Variants of a nanobody against a Pseudomonas VapC toxin

The starting design was a 117-residue nanobody (VHH) that sat with its three CDRs and part of its framework against a patch formed mostly by loops of the target. The target was a VapC family toxin from a type II toxin-antitoxin system of an unclassified Pseudomonas.

Starting design: EVQLVESGGGLVQPGRSLTLSCAASGFTSGLDVEGWYRQAPGKQRELVAAIDDDYTNYADSVKGRFTISRDNAKNSIYLQMNSLRPEDTALYYCAALDLLRGNKEYWGQGTQVTVSS

Target: MVRSLFDTNILIDHLSGRPLAEQVIHAAHRPMISLITYMEVLVGAGDAKEADTLRHWMGQQFEVVPVSLDIAHEAVLLRQQRRIKLPDAIIWASARLAGAVLVTRNTKDFPETELGVRVQYHL

Predicted complex (target, then binder):
């Protein structure tokens, strides 16, 4: 089965209580997130207890993909070719190097015309 | 090497239907995501439809009229195009993505669809 790597916005939607985000995450086969997404979610924590809760949830729900040199090199190319910001380039590169489809709702930076980019809902 | 061959294009009147086929050959077991693109003269190539496992995605302009399907036994994908409009006139390409081989993309040569009175 095809694996999915989720953009930060999908996790934020889930944490905001949006049912479509929960459904998409629950249906995914062995879901993944980038280390960048892991960090971006934790930046939003209001205190140490919330951060601990988020770390536990992400560790249970997702495989966290670290930023290897191979991912870094691919992210540089994506940044240069697509003019997307480096955090998004690392997220996309993580999906590509992990052999996963990138799941997002950010079509501005991740065009749904790419065969490896998947948009499963809109807000 | 994977090769993709489209067929089924042609000249058709508005409101009619066509089915495009794309047969894959070579080492096809690693093809994860497959789809149809089209390019009209003077325009950029655009995604028409994509399919993987149980997920399908369609361009807004074709939703409700076009249906993508996959027959894994025949290593083929299809595009059923109903209620064709002159705006659907384009060169249609089959494409495939091997996620595990570095996101290697494979492209067919294209099949022309012309919708005209």

Every structure and effect on binding here was a computed prediction, plausible perhaps, but never measured. Residues are numbered sequentially along each chain, not by an antibody scheme.

The binder's Val33, Tyr37 and Leu97 gathered around target Leu115, while its Leu47 rested on target Thr113. In CDR2, Asp52 formed a salt bridge with target Arg118, Tyr55 lay against the same arginine, and Asp53 met the target's N-terminus. In CDR3, Leu99 covered target Gly99 and Ala100, and Asn103 reached target Arg96. Each step made one change to the current lead, meaning the best design up to that point.

The first step, D32Q, replaced a CDR1 aspartate that only grazed target Val2. With this change introduced, the predicted verdict for binding was improvement, and the variant became the current lead. Gln32 had no steady contact of its own. The binder's Asp52 and Leu99 now touched target Val2, while Leu99 left target Ala100 and binder Asn103 lost its hydrogen bond to the target's Arg96 backbone. Any benefit was probably indirect.

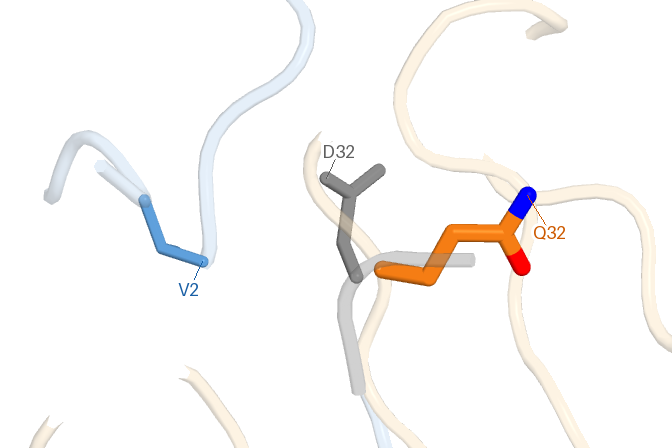
D32Q near target Val2, with the old side chain in gray, the new one in orange and the target in blue. Here and below, any dashes link polar atoms that lie close in one sampled model; the text counts only contacts that most of the models share.

L97P put proline in place of the CDR3 leucine that leaned on target Leu115. Predicted affinity fell steeply relative to the current lead, and no reliable pose emerged. Proline offers less hydrophobic reach and has no backbone NH, so it may have both uncovered Leu115 and distorted the base of the loop.

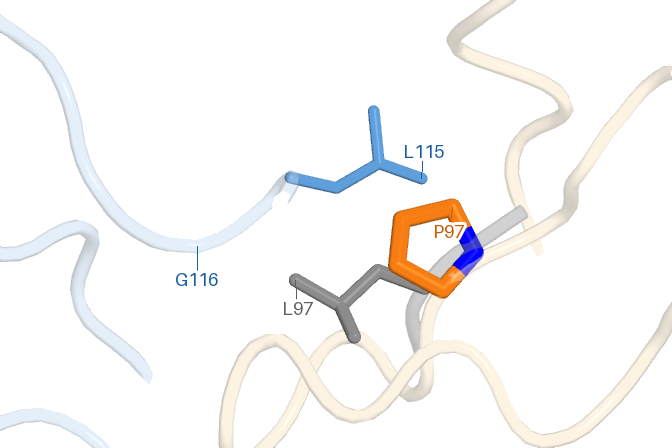
L97P overlaid on the earlier pose, with target Leu115 and Gly116.

A95F enlarged an alanine at the start of CDR3 that lay just within reach of target Leu115. The computed verdict was a severely impaired binder, which could not be placed on the target with confidence. Although phenylalanine generally pairs well with leucine, there was probably no room for a ring here.

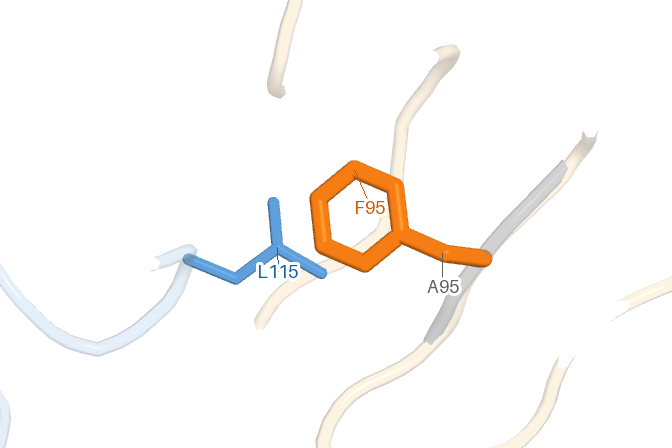
A95F overlaid on the earlier pose, with target Leu115.

V33L lengthened the CDR1 valine that pressed against target Leu115. The modelled bond with the target was far weaker than in the current lead, and the complex had no dependable arrangement. Since leucine is also hydrophobic, its extra carbon and different branching were the likely problem, suggesting a tight fit.

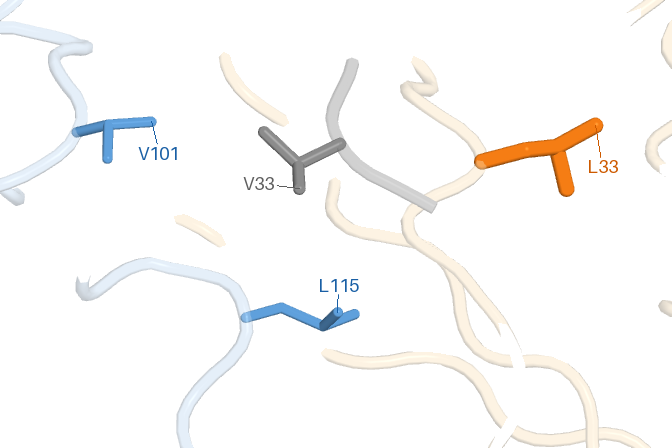
V33L overlaid on the earlier pose, with target Val101 and Leu115.

A95Y returned to the binder's Ala95 and its faint contact with target Leu115. Under this change, the interaction was predicted to be strongly disfavoured. The nanobody adopted a different pose, in which Tyr95 still only brushed Leu115. Together with the phenylalanine result, this suggested that the original arrangement could not house an aromatic side chain here.

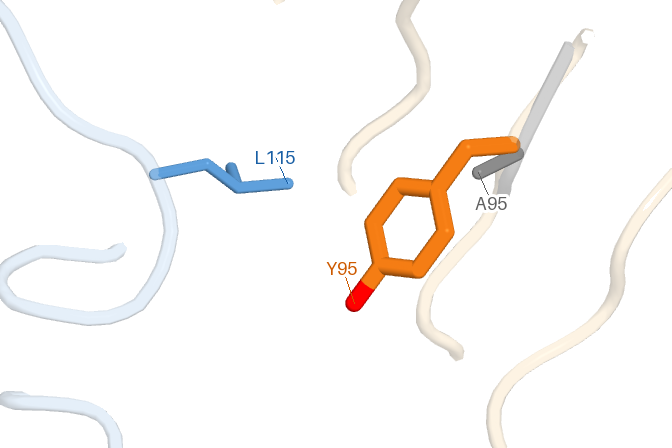
A95Y beside target Leu115, with the previous binder overlaid on the new pose.

L97E exchanged the binder's Leu97, a partner of target Leu115, for an acid. With glutamate introduced, the forecast was a large impairment of binding, and no convincing pose was found. Burying a carboxylate against a leucine is costly, and both replacements at this position pointed to a need for leucine's nonpolar packing.

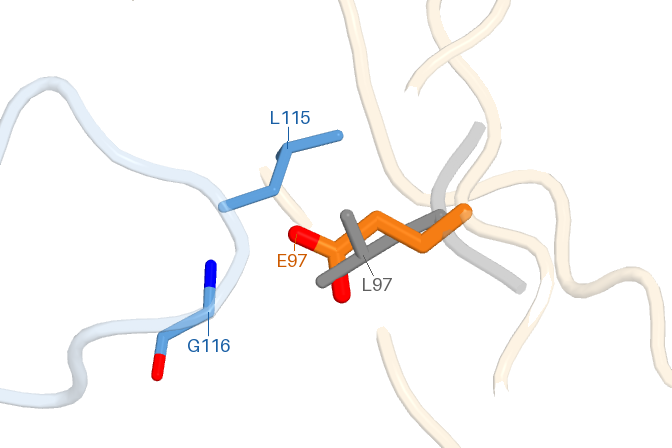
L97E overlaid on the earlier pose, with target Leu115 and Gly116.

E105H replaced a CDR3 glutamate that sat close to the like charge of target Glu114. For this variant, expected affinity dropped far below that of the current lead, and its placement was uncertain. Removing a repulsion would ordinarily help, so the contacts did not explain the result.

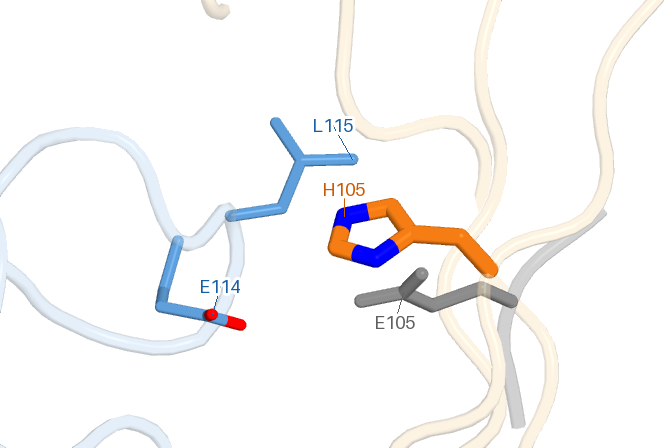
E105H overlaid on the earlier pose, with target Glu114 and Leu115.

G102Q added a side chain to a CDR3 glycine that skimmed the target's helical residues Arg96 and Leu97. The predicted verdict was a roughly equivalent binder, and the change was not kept. Gln102 settled against the target's Leu97, but that contact was perhaps too peripheral to matter.

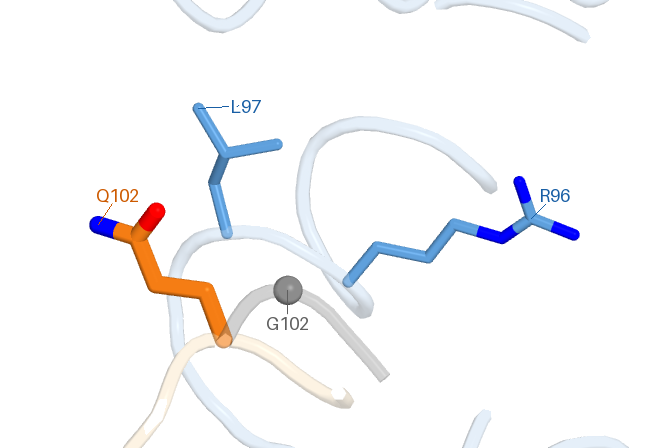
G102Q with target Arg96 and Leu97.

V33T swapped a methyl for a hydroxyl on the binder's Val33, next to target Leu115. In this variant, the computed bond with the target was weaker than in the current lead. Thr33 still touched Leu115, but binder Tyr37 lost its hydrogen bond to the target's Thr113 backbone, and binder Asp52 traded target Val2 for Val101. Keeping valine's shape apparently cost less than enlarging it, although a polar group seemed ill suited to this spot.

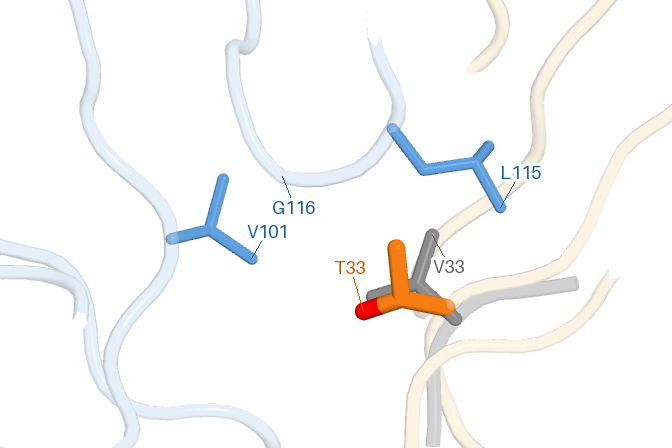
V33T with target Val101, Leu115 and Gly116.

A96D placed a charge at a CDR3 alanine in marginal contact with target Leu115. The modelled interaction was heavily disfavoured, with no trustworthy pose. Aspartate may have been hard to accommodate so near the hydrophobic cluster, or it may have disturbed the footing of CDR3.

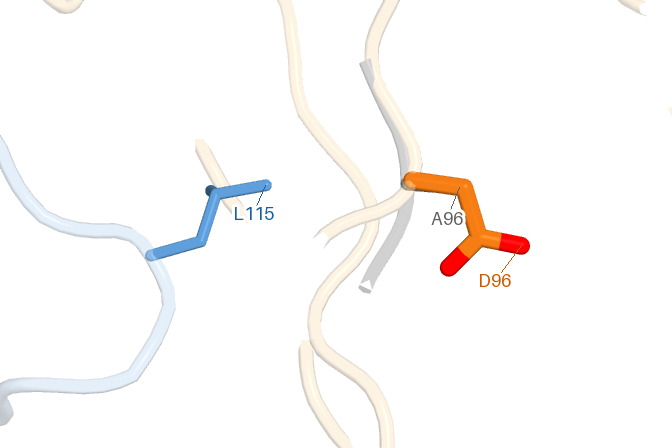
A96D overlaid on the earlier pose, with target Leu115.

N57K changed a CDR2 asparagine that had no lasting contact with the target. With lysine introduced, binding was predicted to improve, and N57K joined D32Q in the current lead. Lys57 hydrogen-bonded to the backbone of target Glu112, Glu114 and Val117 and lay against Glu112. Target Val2 also gained contact with binder Gln32 and lost it with Asp52. Lysine's length probably let its ammonium group reach loop carbonyls that asparagine could not, in an acidic neighbourhood that suited the charge.

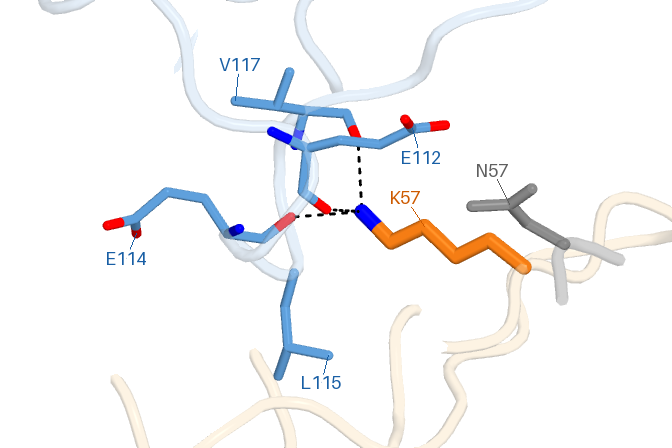
N57K with target Glu112, Glu114, Leu115 and Val117.

G35A added a methyl to a CDR1 glycine that lightly touched target Leu115. Predicted affinity fell relative to the current lead. Ala35 made no more of that contact, and Leu115 lost its packing with binder Val33 while gaining some with binder Glu105. Even one methyl seemed enough to shift how the target leucine was seated.

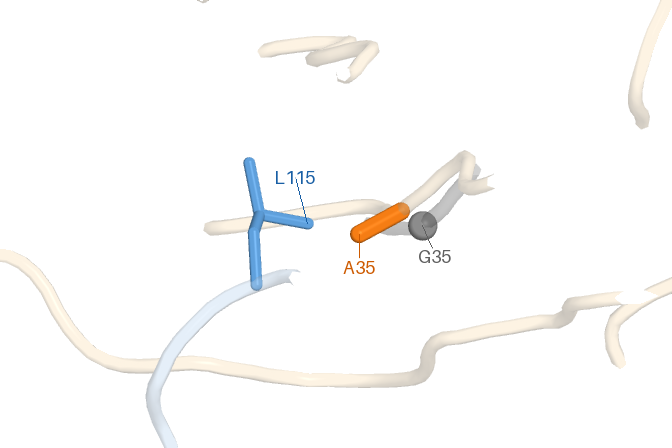
G35A with target Leu115.

Y55A removed the CDR2 ring that, in the current lead, lay against target Arg118 and Val119, with the tyrosine also hydrogen-bonding to the Val119 backbone. The computed verdict was a greatly impaired binder. Ala55 held no steady contact, and binder Asp53 let go of target Val2, whose backbone bonded to binder Asp54 instead. The tyrosine probably both supplied contact surface and positioned the rest of CDR2.

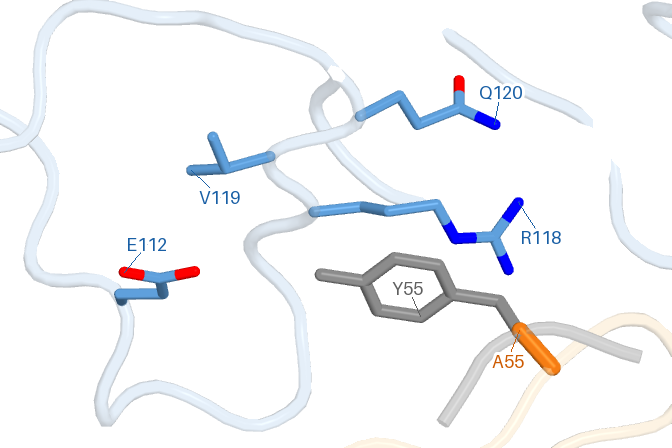
Y55A with target Glu112, Arg118, Val119 and Gln120.

V33W put an indole where the binder's Val33 met target Leu115. The bond with the target was predicted to be much weaker than in the current lead, and no well-defined complex resulted. As with leucine at this position, crowding was the likely cause.

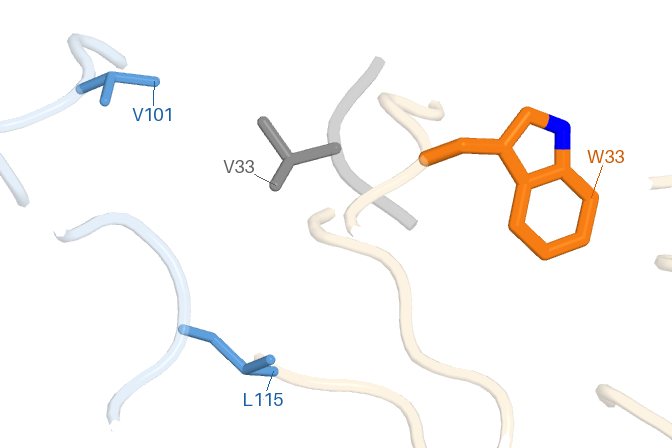
V33W overlaid on the earlier pose, with target Val101 and Leu115.

Y55T substituted a short, branched alcohol for the binder tyrosine lying along target Arg118 and Val119. Under this change, the computed interaction was disfavoured. Thr55 kept contact with Arg118 but not Val119, and the binder's Gln32 and Asp53 both came away from target Val2. The remaining arginine contact may explain why threonine cost less than alanine.

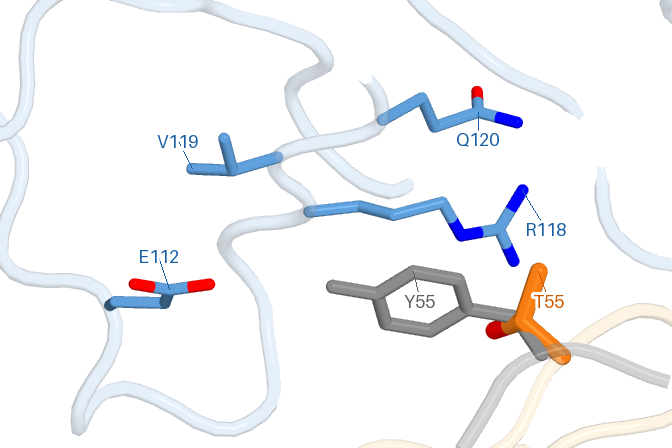
Y55T with target Glu112, Arg118, Val119 and Gln120.

Y55E brought an acid to the same site, where the tyrosine touched target Arg118 and Val119. With glutamate in place, the prediction was impaired binding. Glu55 lay against Arg118 and formed a salt bridge with it, but lost Val119. At target Val2, contacts from binder Gln32 and Asp53 gave way to ones from Asp52 and Asp54. Another charge pair apparently could not substitute for a broad ring.

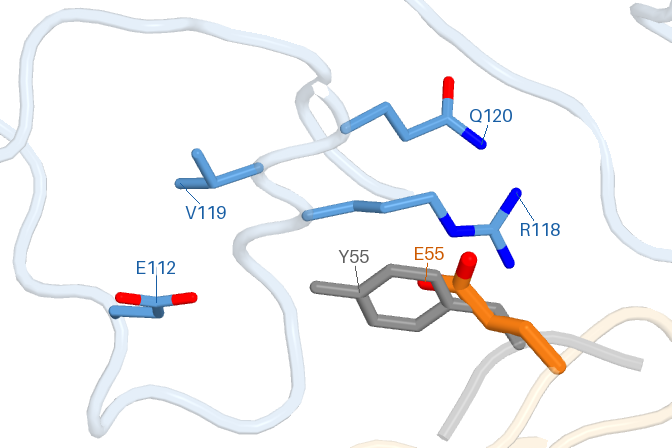
Y55E with target Glu112, Arg118, Val119 and Gln120.

N103W replaced a CDR3 asparagine that rested on target Arg96 and hydrogen-bonded to the target's Ala100 backbone. For this variant, predicted affinity rose, and the change was carried into the current lead. Trp103 kept both contacts and added packing against target Trp92, Val101, Leu102 and Gly116, while binder Tyr55 regained target Gln120. The indole probably filled a largely nonpolar hollow between helix and strand that asparagine had left open.

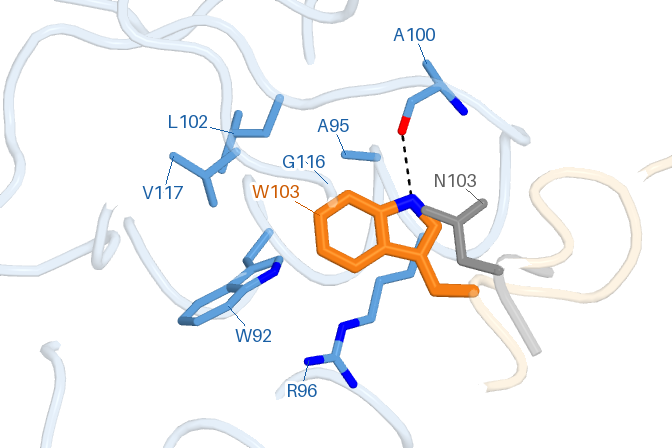
N103W with target Trp92, Ala95, Arg96, Ala100, Leu102, Gly116 and Val117.

Y55W enlarged the ring of binder Tyr55, which now lay on target Arg118 and Gln120 and bonded to the Val119 backbone. The modelled verdict was an essentially equivalent binder, so tyrosine stayed. Trp55 preserved the packing without the hydrogen bond. Elsewhere, binder Leu99 gained target Ala100 and binder Trp103 lost target Val101. Across the replacements at position 55, an aromatic face seemed to matter more than that hydrogen bond.

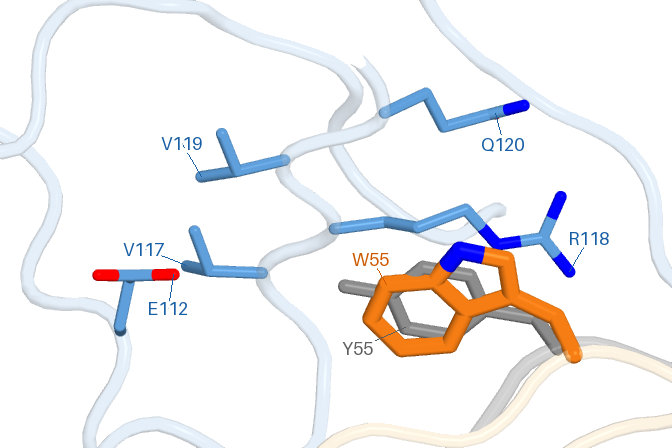
Y55W with target Glu112, Val117, Arg118, Val119 and Gln120.

The best design overall combined D32Q, N57K and N103W. It was predicted to bind far better than the starting design, and its interface was modelled with confidence.

Final design: EVQLVESGGGLVQPGRSLTLSCAASGFTSGLQVEGWYRQAPGKQRELVAAIDDDYTKYADSVKGRFTISRDNAKNSIYLQMNSLRPEDTALYYCAALDLLRGWKEYWGQGTQVTVSS

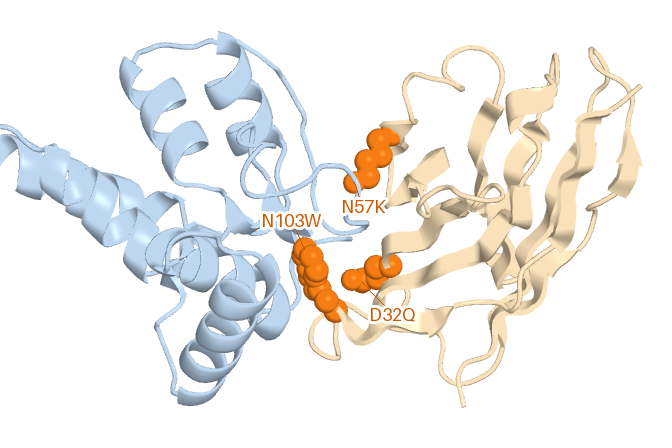
The whole final complex, with the target in pale blue, the binder in pale orange and the side chains that differ from the start as orange spheres.

Taken together, the predictions favoured a close-fitting nonpolar seat for target Leu115, formed by the binder's Val33, Leu97 and Tyr37, with small residues retained at Gly35, Ala95 and Ala96. Around that seat, they favoured an aromatic residue at binder position 55 against target Arg118, a lysine at 57 to reach the backbone of the target's Glu112 to Val117 loop, and a tryptophan at 103 beside target Trp92 and Leu102. Glutamine was preferred to aspartate at binder position 32, near target Val2. The binder's Tyr37, Leu47, Asp52 and Asp53 also made contacts in the final design, but were never varied.

The changes to avoid, on these predictions, were extra bulk at binder positions 33, 35 or 95, a polar group at 33, an acid at 96 or 97, proline at 97, and loss of the ring at 55. Glutamate at binder position 105 was also strongly favoured over histidine, despite the target's like charge nearby.